Client: My target is the radical SAM core domain-containing protein from Zestosphaera tikiterensis: MPPTHIKHHHQNKLEETATYKLFIPALKGRLSVVSLTSGGIVKIDWKAWTPQVYEALTGVNGVKAVERVKENVKLVNELSTSRPEPPLLVVSTLLVPGYVTIEEVEHIAEFLANVNPNIPYVLLAFYPKHLMSDLPTTSREHAFKAYEVARNAGLKEVFIGNVWLLSNSYTVKT

My starting binder is this nanobody: EVQLVESGGGVVQPGGSLRLSCVASRIDVANSEMAWYRQTPGNQRDWLATIIFGIFTSYADSVKGRFTVSRDNAKNTVYLQMNSLRPEDTALYYCRDEWLEYWGQGTLVTVSS

Predicted starting complex, target first:
């Protein structure tokens, strides 16, 4: 059993793609290399570009977390050259109103595009089900502007997840 | 309210096949991450398969090559095609919306001779 899901000194084995959401946020960029022969996908939840915003959203050391996410994206992307289909790496960002601005998305997308413009990038609509229940859901303007800046940064595969949850409760400034 | 309703479970002989369905309401399966899990008595739910945006798929080693996840966007439904079933596949099968963390109520699969 293993970490034979993979390996490298990370323990995210699981369970791997289904539990990666819990693993990645909690371990701050720790990665388990999903077995390339199993067809697993590594999903990296990139919470924010700015360390202070990352720390505000997660409670962990934001400087270390952002640096670890950058390192993990590069590592997994290098591994993806041995298995391009399905893509080994997917990156996502939750569009938390008031925290994850258009500029946060732009910086993340620029980094991803410089690493590999074909990395799928998912912009997730925020739904106040658990924490931060006093915030609205992500506005349509927020999501679509984030989509546009991510595309303009050079990413070729950008998606908006949970698009049916988008609201009109606020506008964003560029 | 989000609802996920699984169906298609039943009794099947070893080597047989079943197709499970998960009909979703108040979410759009084409723009979500959907997954299948199963649970045997006294154990935690085990992840089996994931489909993201209806196109990116991933499988647990125990079912890879035997199970296939797919969707029908017009019916807002996710499927789990289960082939070459074994007695150890006997379990309660659940679908889940991973991003919003909603579960269905489950459908029972029994593989017995």

Consultant: Every structure and outcome we discuss is computed, and none comes from measurement.

Client: Numbering sequentially along each chain, does swapping the binder's Glu33 to Tyr and Tyr102 to Asn weaken or strengthen its association with the target?

Consultant: The prediction is that it weakens it. In the starting design, Glu33 in CDR1 forms a salt bridge with the target's Lys43, and Tyr102 in CDR3 rests against the target's Lys129. The variant has no reliable pose. Losing both the charge pair and the aromatic contact may be responsible.

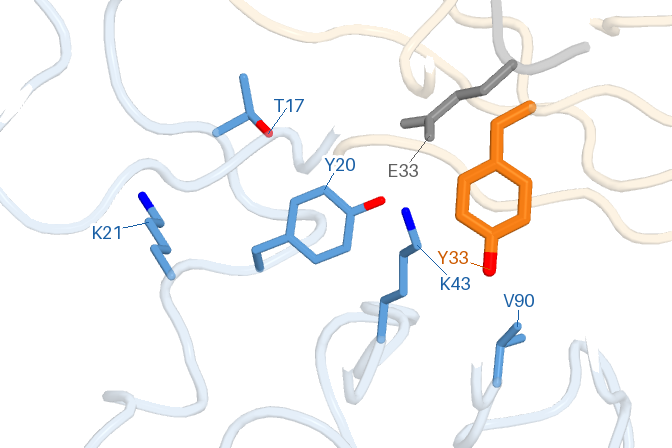
Glu33 to Tyr near the target's Tyr20, Lys21 and Lys43, with the old side chain gray, the new one orange and target residues blue. Dashes in these pictures mark polar contacts in a single prediction; the text counts only contacts that most of the models share.

Client: I'd welcome your opinion on whether Glu33 to Gln with Ile52 to Asp pushes affinity up or down.

Consultant: Down, by prediction. Glu33 and CDR2's Ile52 both meet the target's Lys43. Gln gives up the negative charge, while Asp puts one on a previously hydrophobic site. No dependable pose emerges, so I can't say which matters more.

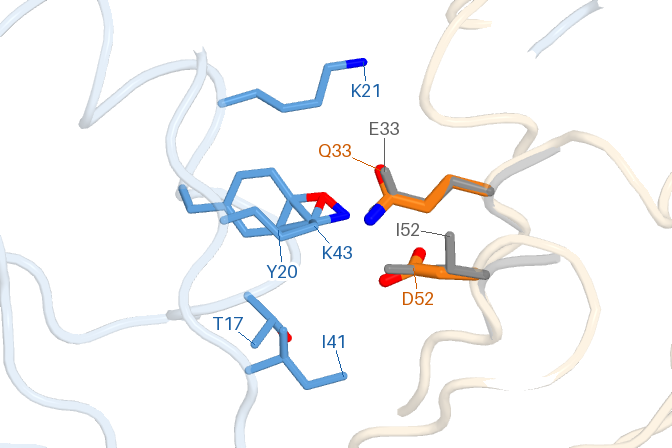
Glu33 to Gln and Ile52 to Asp, laid onto the earlier pose, near the target's Ile41 and Lys43.

Client: Does the variant with Ile27 to Val and Asp28 to Gly enhance binding?

Consultant: No, predicted binding is essentially unaltered. Both CDR1 residues lie against the target's Trp164, and their smaller replacements only graze it. The binder shifts and sheds some contacts elsewhere too, so close packing here seems dispensable. We keep the starting design.

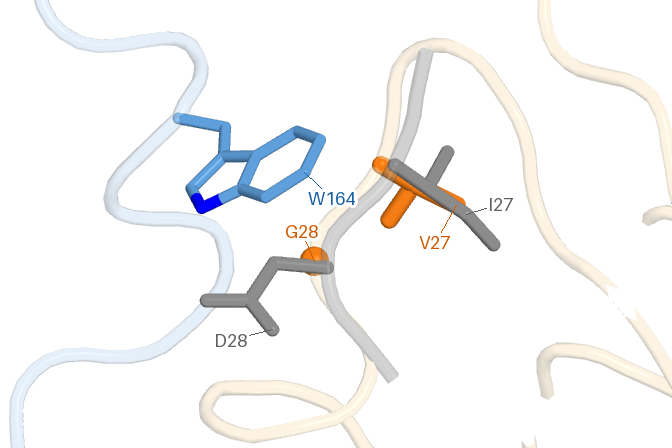
Ile27 to Val and Asp28 to Gly beside the target's Trp164.

Client: Would you expect Ile52 to Leu with Thr57 to Ile to destabilise the complex?

Consultant: No, I expect it to be stabilised, and this becomes the current lead. The contacts don't explain why. Leu52 lacks the old contact with the target's Lys43. Also in CDR2, Thr57 brushes the target's Gly39, Ile41 and Pro86, whereas Ile57 brushes only Pro86. The pose shifts, and neither swap can take the credit alone.

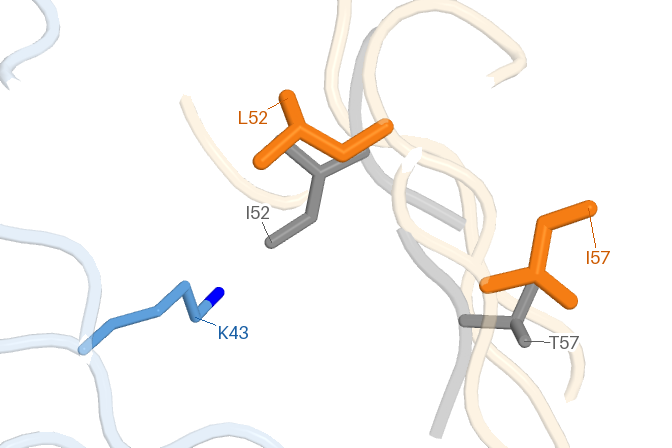
Ile52 to Leu and Thr57 to Ile, with the target's Lys43.

Client: Does Arg96 to Phe with Glu101 to Leu give better affinity than the current lead has?

Consultant: No, far poorer predicted affinity, with no convincing pose. Neither CDR3 residue holds a steady target contact in the current lead. Replacing these charged side chains with hydrophobic ones may disturb the loop's shape, but that is inference.

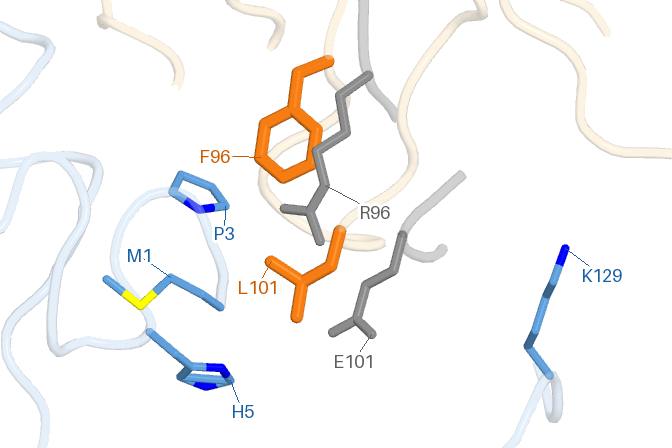
Arg96 to Phe and Glu101 to Leu near the target's Met1, Pro3, His5 and Lys129.

Client: Does Phe56 to Arg with Glu98 to Gln weaken or strengthen the association?

Consultant: It weakens it in the model. Phe56 in CDR2 sits on a hydrophobic patch formed by the target's Pro87, Pro120 and Phe159. Arg keeps only Pro87, though it adds a salt bridge to the target's Glu157. In CDR3, Glu98 has no lasting contact, and Gln just skims the target's Lys43. The binder's Ile27 and Phe53 also lose packing as the pose moves. The new charge pair probably can't repay the lost nonpolar contact.

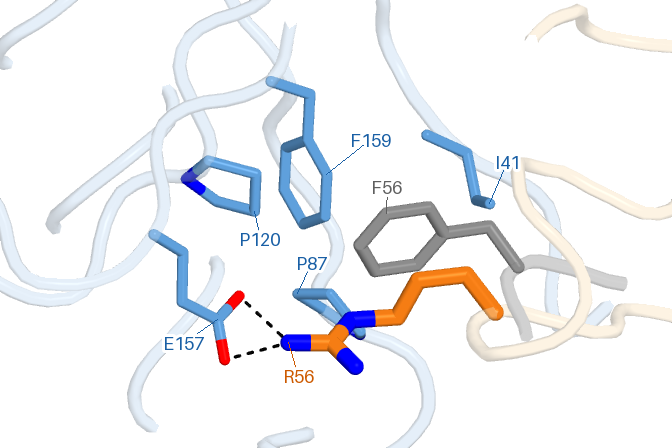
Phe56 to Arg among the target's Pro87, Pro120, Glu157 and Phe159.

Client: Would Arg26 to Ser with Phe53 to Leu push affinity up or down?

Consultant: Up, the predictions say, so both swaps join the current lead. CDR1 position 26 grazes the target's Trp164 either way. In CDR2, Phe53 covers the target's Val122, Phe159 and Gly161, while Leu keeps just Phe159. However, the binder shifts and its Leu52 gains the target's Val90. A smaller side chain may let CDR2 seat better, though Ser26 could contribute too.

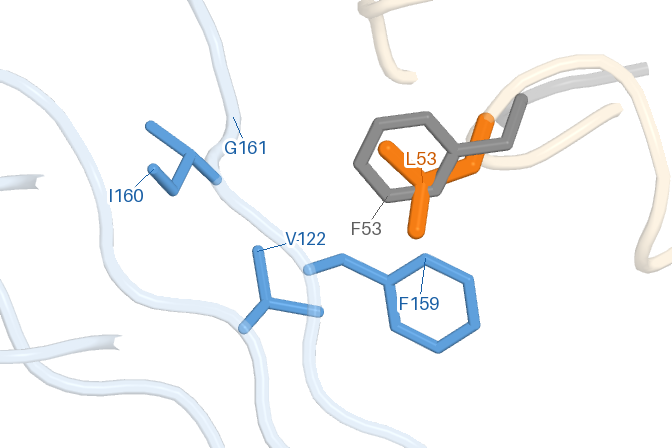
Phe53 to Leu beside the target's Val122, Phe159 and Gly161.

Client: Does Ser32 to Asp with Glu33 to Gln enhance binding?

Consultant: No, computed binding stays about the same, and we keep the current lead. CDR1's Ser32 lightly touches the target's Asn162 and Trp164, while Asp finds no steady partner. The binder takes a different pose, in which Gln33 trades the Lys43 salt bridge for hydrogen bonds to the target's Thr37 and Ser38. Those may compensate, so the salt bridge doesn't look indispensable.

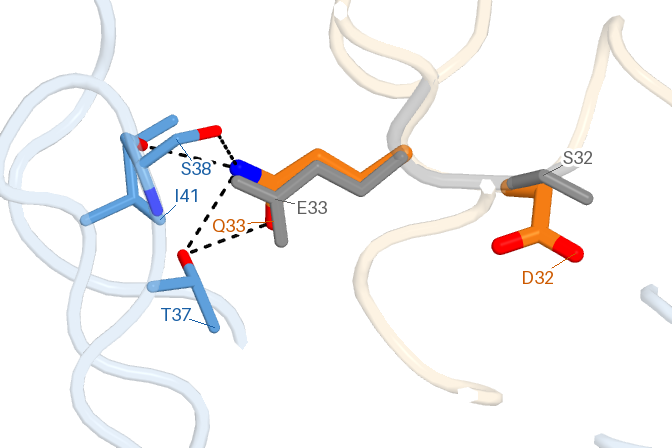
Ser32 to Asp and Glu33 to Gln, with the old binder laid onto the new pose, near the target's Thr37, Ser38 and Ile41.

Client: Would you expect Ile27 to Ala with Glu98 to Arg to destabilise the complex?

Consultant: Yes, it is predicted to be destabilised. Ala27 still meets the target's Trp164, and position 98 has no stable contact before or after. But the pose shifts, and the binder's Asn31 in CDR1 loses hydrogen bonds to the target's backbone at Ile160 and Asn162, plus its packing against Gly161. That indirect loss is a plausible cause.

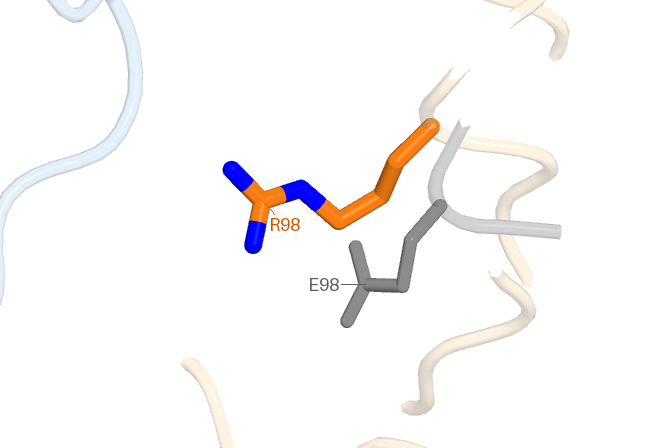
Glu98 to Arg, with no target residue close enough to draw.

Client: Does Ala30 to Gly with Glu33 to Asp give better affinity than the current lead has?

Consultant: Yes, better predicted affinity, and both swaps carry forward. CDR1 position 30 stays clear of the target, and Asp33 keeps the salt bridge to the target's Lys43 with a shorter reach. The binder's framework Trp47 settles against the target's Gly40, while its Trp99 leaves the target's Asn162. The shorter acid or the more flexible glycine may allow a better fit.

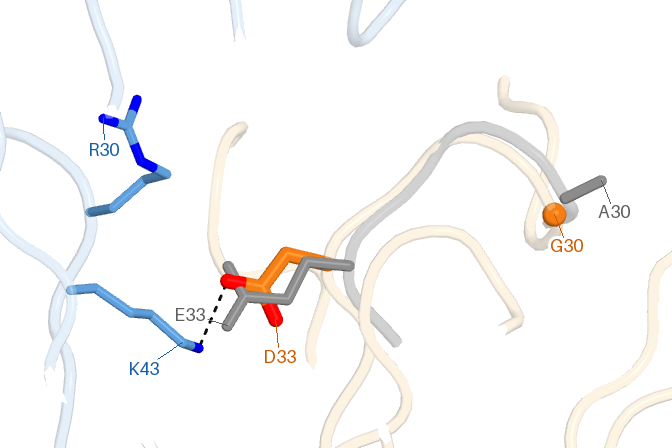
Ala30 to Gly and Glu33 to Asp, with the target's Arg30 and Lys43.

Client: Does Asp28 to Thr with Ile57 to Leu weaken or strengthen the association?

Consultant: Neither, in the model, so the current lead stands. Thr28 leans on the target's Trp164 as Asp does, and Leu57 grazes the target's Pro86 as Ile does. Position 28 apparently needs no charge.

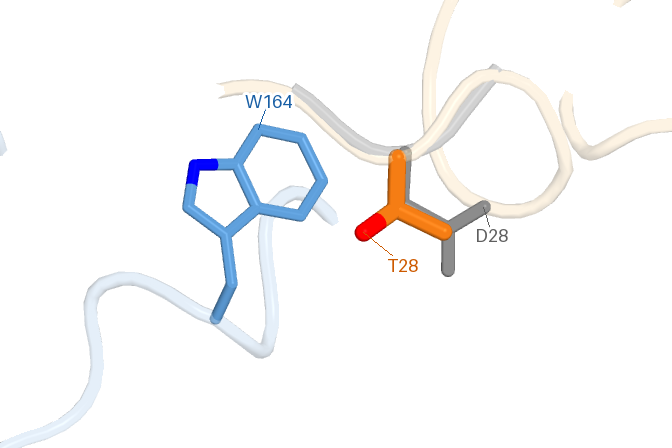
Asp28 to Thr against the target's Trp164.

Client: What's your opinion on Asn31 to Arg with Leu53 to Trp: affinity up or down?

Consultant: Sharply down, by prediction, and no trustworthy pose remains. Asn31 hydrogen-bonds to the target's backbone at Ile160, Asn162 and Val163, and nestles against Gly161, Val163 and Trp164. Long, charged Arg is unlikely to reproduce that close fit. Trp may also be too bulky where Leu53 meets the target's Phe159.

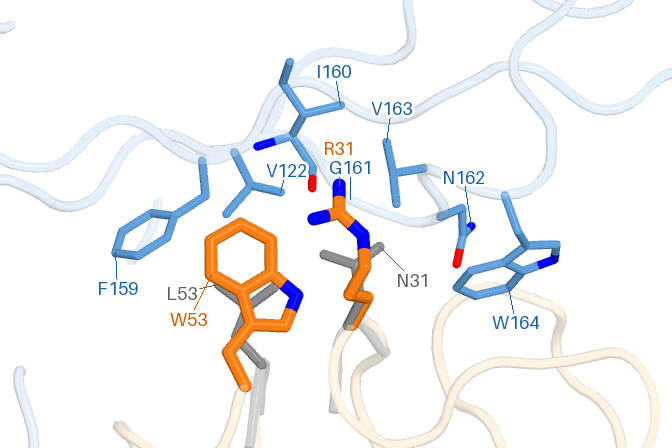
Asn31 to Arg and Leu53 to Trp, laid onto the earlier pose, along the target's Phe159 to Trp164.

Client: Does Phe56 to Trp with Arg96 to Glu enhance binding?

Consultant: No, it reduces predicted binding. Trp56 keeps Phe's partners and adds the target's Ile41 and Val90. As the pose shifts, the binder's Leu53 and Leu100 gain contacts, but its Trp47, Leu52 and Trp99 lose some. The larger ring may displace its neighbours. Alternatively, reversing the charge at 96 may unsettle CDR3, although neither residue there steadily touches the target.

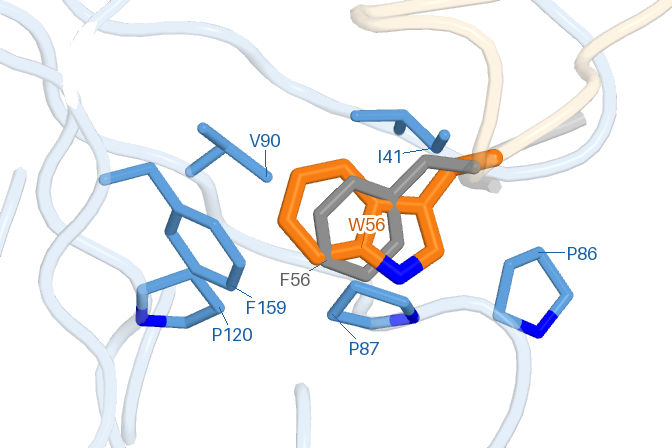
Phe56 to Trp among the target's Ile41, Pro87, Val90, Pro120 and Phe159.

Client: Would you expect Asp33 to Tyr with Tyr102 to Thr to destabilise the complex?

Consultant: Yes, I expect it to be greatly destabilised. Tyr33 lies against the target's Lys43 but can't form Asp's salt bridge, and Thr102 loses the light touch on the target's Lys129. This echoes the first variant, though again both positions change together.

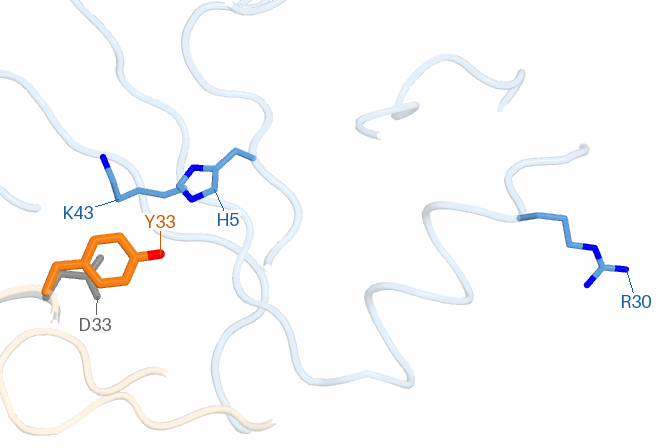
Asp33 to Tyr near the target's His5, Arg30 and Lys43.

Client: Does Leu52 to Ile with Tyr59 to Gln give better affinity than the current lead has?

Consultant: No, much poorer predicted affinity, without a credible pose. Leu52 contacts the target's Val90, and Tyr59 in CDR2 skims the target's Ser38 and Gly39. Ile branches nearer the backbone and may fit Val90 less well. Yet the starting design accommodates Ile52, so losing the Tyr59 ring could matter as much.

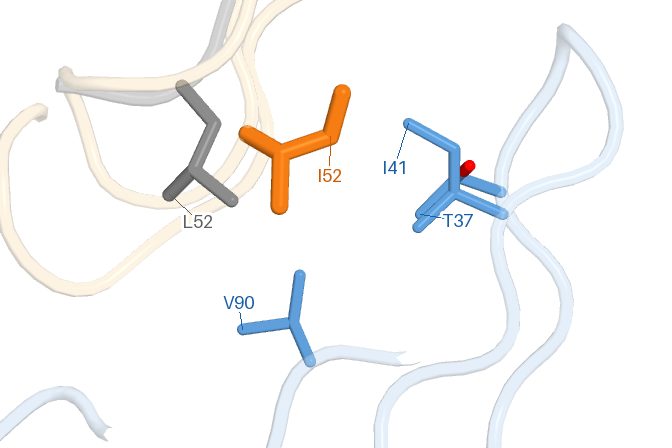
Leu52 to Ile near the target's Thr37, Ile41 and Val90.

Client: Does Ser32 to Val with Tyr102 to Glu weaken or strengthen the association?

Consultant: It is predicted to weaken it greatly, leaving the pose uncertain. Ser32 only brushes the target's Asn162 and Trp164, and Tyr102 its Lys129, so direct contacts explain little. An acid near that lysine sounds attractive, but the tyrosine may support CDR3, or Val may distort CDR1 beside Asn31.

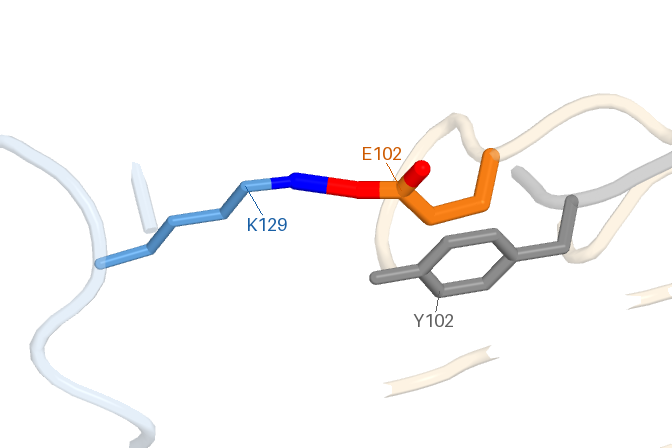
Tyr102 to Glu near the target's Lys129.

Client: And does Arg96 to Trp with Tyr102 to Lys push affinity up or down?

Consultant: Far down, in the predictions. The binder adopts a different pose, with Trp96 against the target's Pro2 and Pro3, where Arg has no steady partner. Lys102 loses the tyrosine's slight contact with the target's Lys129. The new packing apparently can't replace the earlier arrangement.

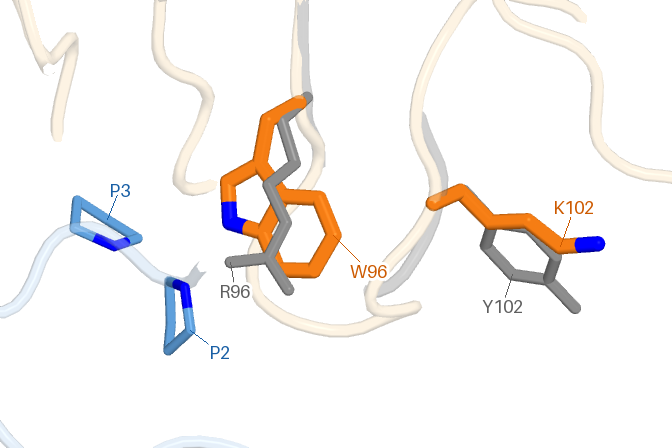
Arg96 to Trp and Tyr102 to Lys, with the old binder laid onto the new pose, near the target's Pro2 and Pro3.

Client: Which design is best overall?

Consultant: The current lead, carrying Arg26 to Ser, Ala30 to Gly, Glu33 to Asp, Ile52 to Leu, Phe53 to Leu and Thr57 to Ile. It is predicted to bind far better than the start, with moderate confidence in its interface.

Its sequence is: EVQLVESGGGVVQPGGSLRLSCVASSIDVGNSDMAWYRQTPGNQRDWLATILLGIFISYADSVKGRFTVSRDNAKNTVYLQMNSLRPEDTALYYCRDEWLEYWGQGTLVTVSS

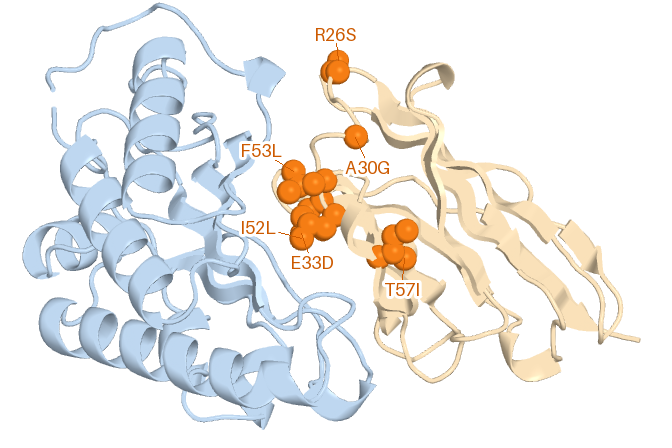
The final complex, with the target pale blue, the binder pale orange and side chains that differ from the start as orange spheres.

Client: So what does this target want from a binder?

Consultant: The predictions favor a compact polar residue at binder position 31, where Asn hydrogen-bonds to the target's backbone around Asn162. They favor a short acid at 33, facing the target's Lys43, although Gln can manage in another pose. Binder positions 27 and 28, against the target's Trp164, are more forgiving.

CDR2 does best with moderately sized hydrophobic side chains: Leu52 on the target's Val90, Leu53 and Ile55 on its Phe159, and Phe56 across its Pro87, Pro120 and Phe159. The binder's Trp47, Ser58 and Asp61 meet the target's Ser38 to Ile41 stretch. In CDR3, Trp99 covers the target's Val122, Leu124 and Gly161, and Leu100's backbone hydrogen-bonds to its Lys129. No variant tests those framework residues or positions 55, 58, 99 and 100.

The predictions argue against bulky replacements at binder positions 31, 33, 53 and 56, and against charge at 52 or 56. They also favor keeping Arg96, Glu98 and Tyr102, since every variant replacing them fares worse despite their sparse contacts. Because all swaps come in pairs, each single-position preference remains an inference.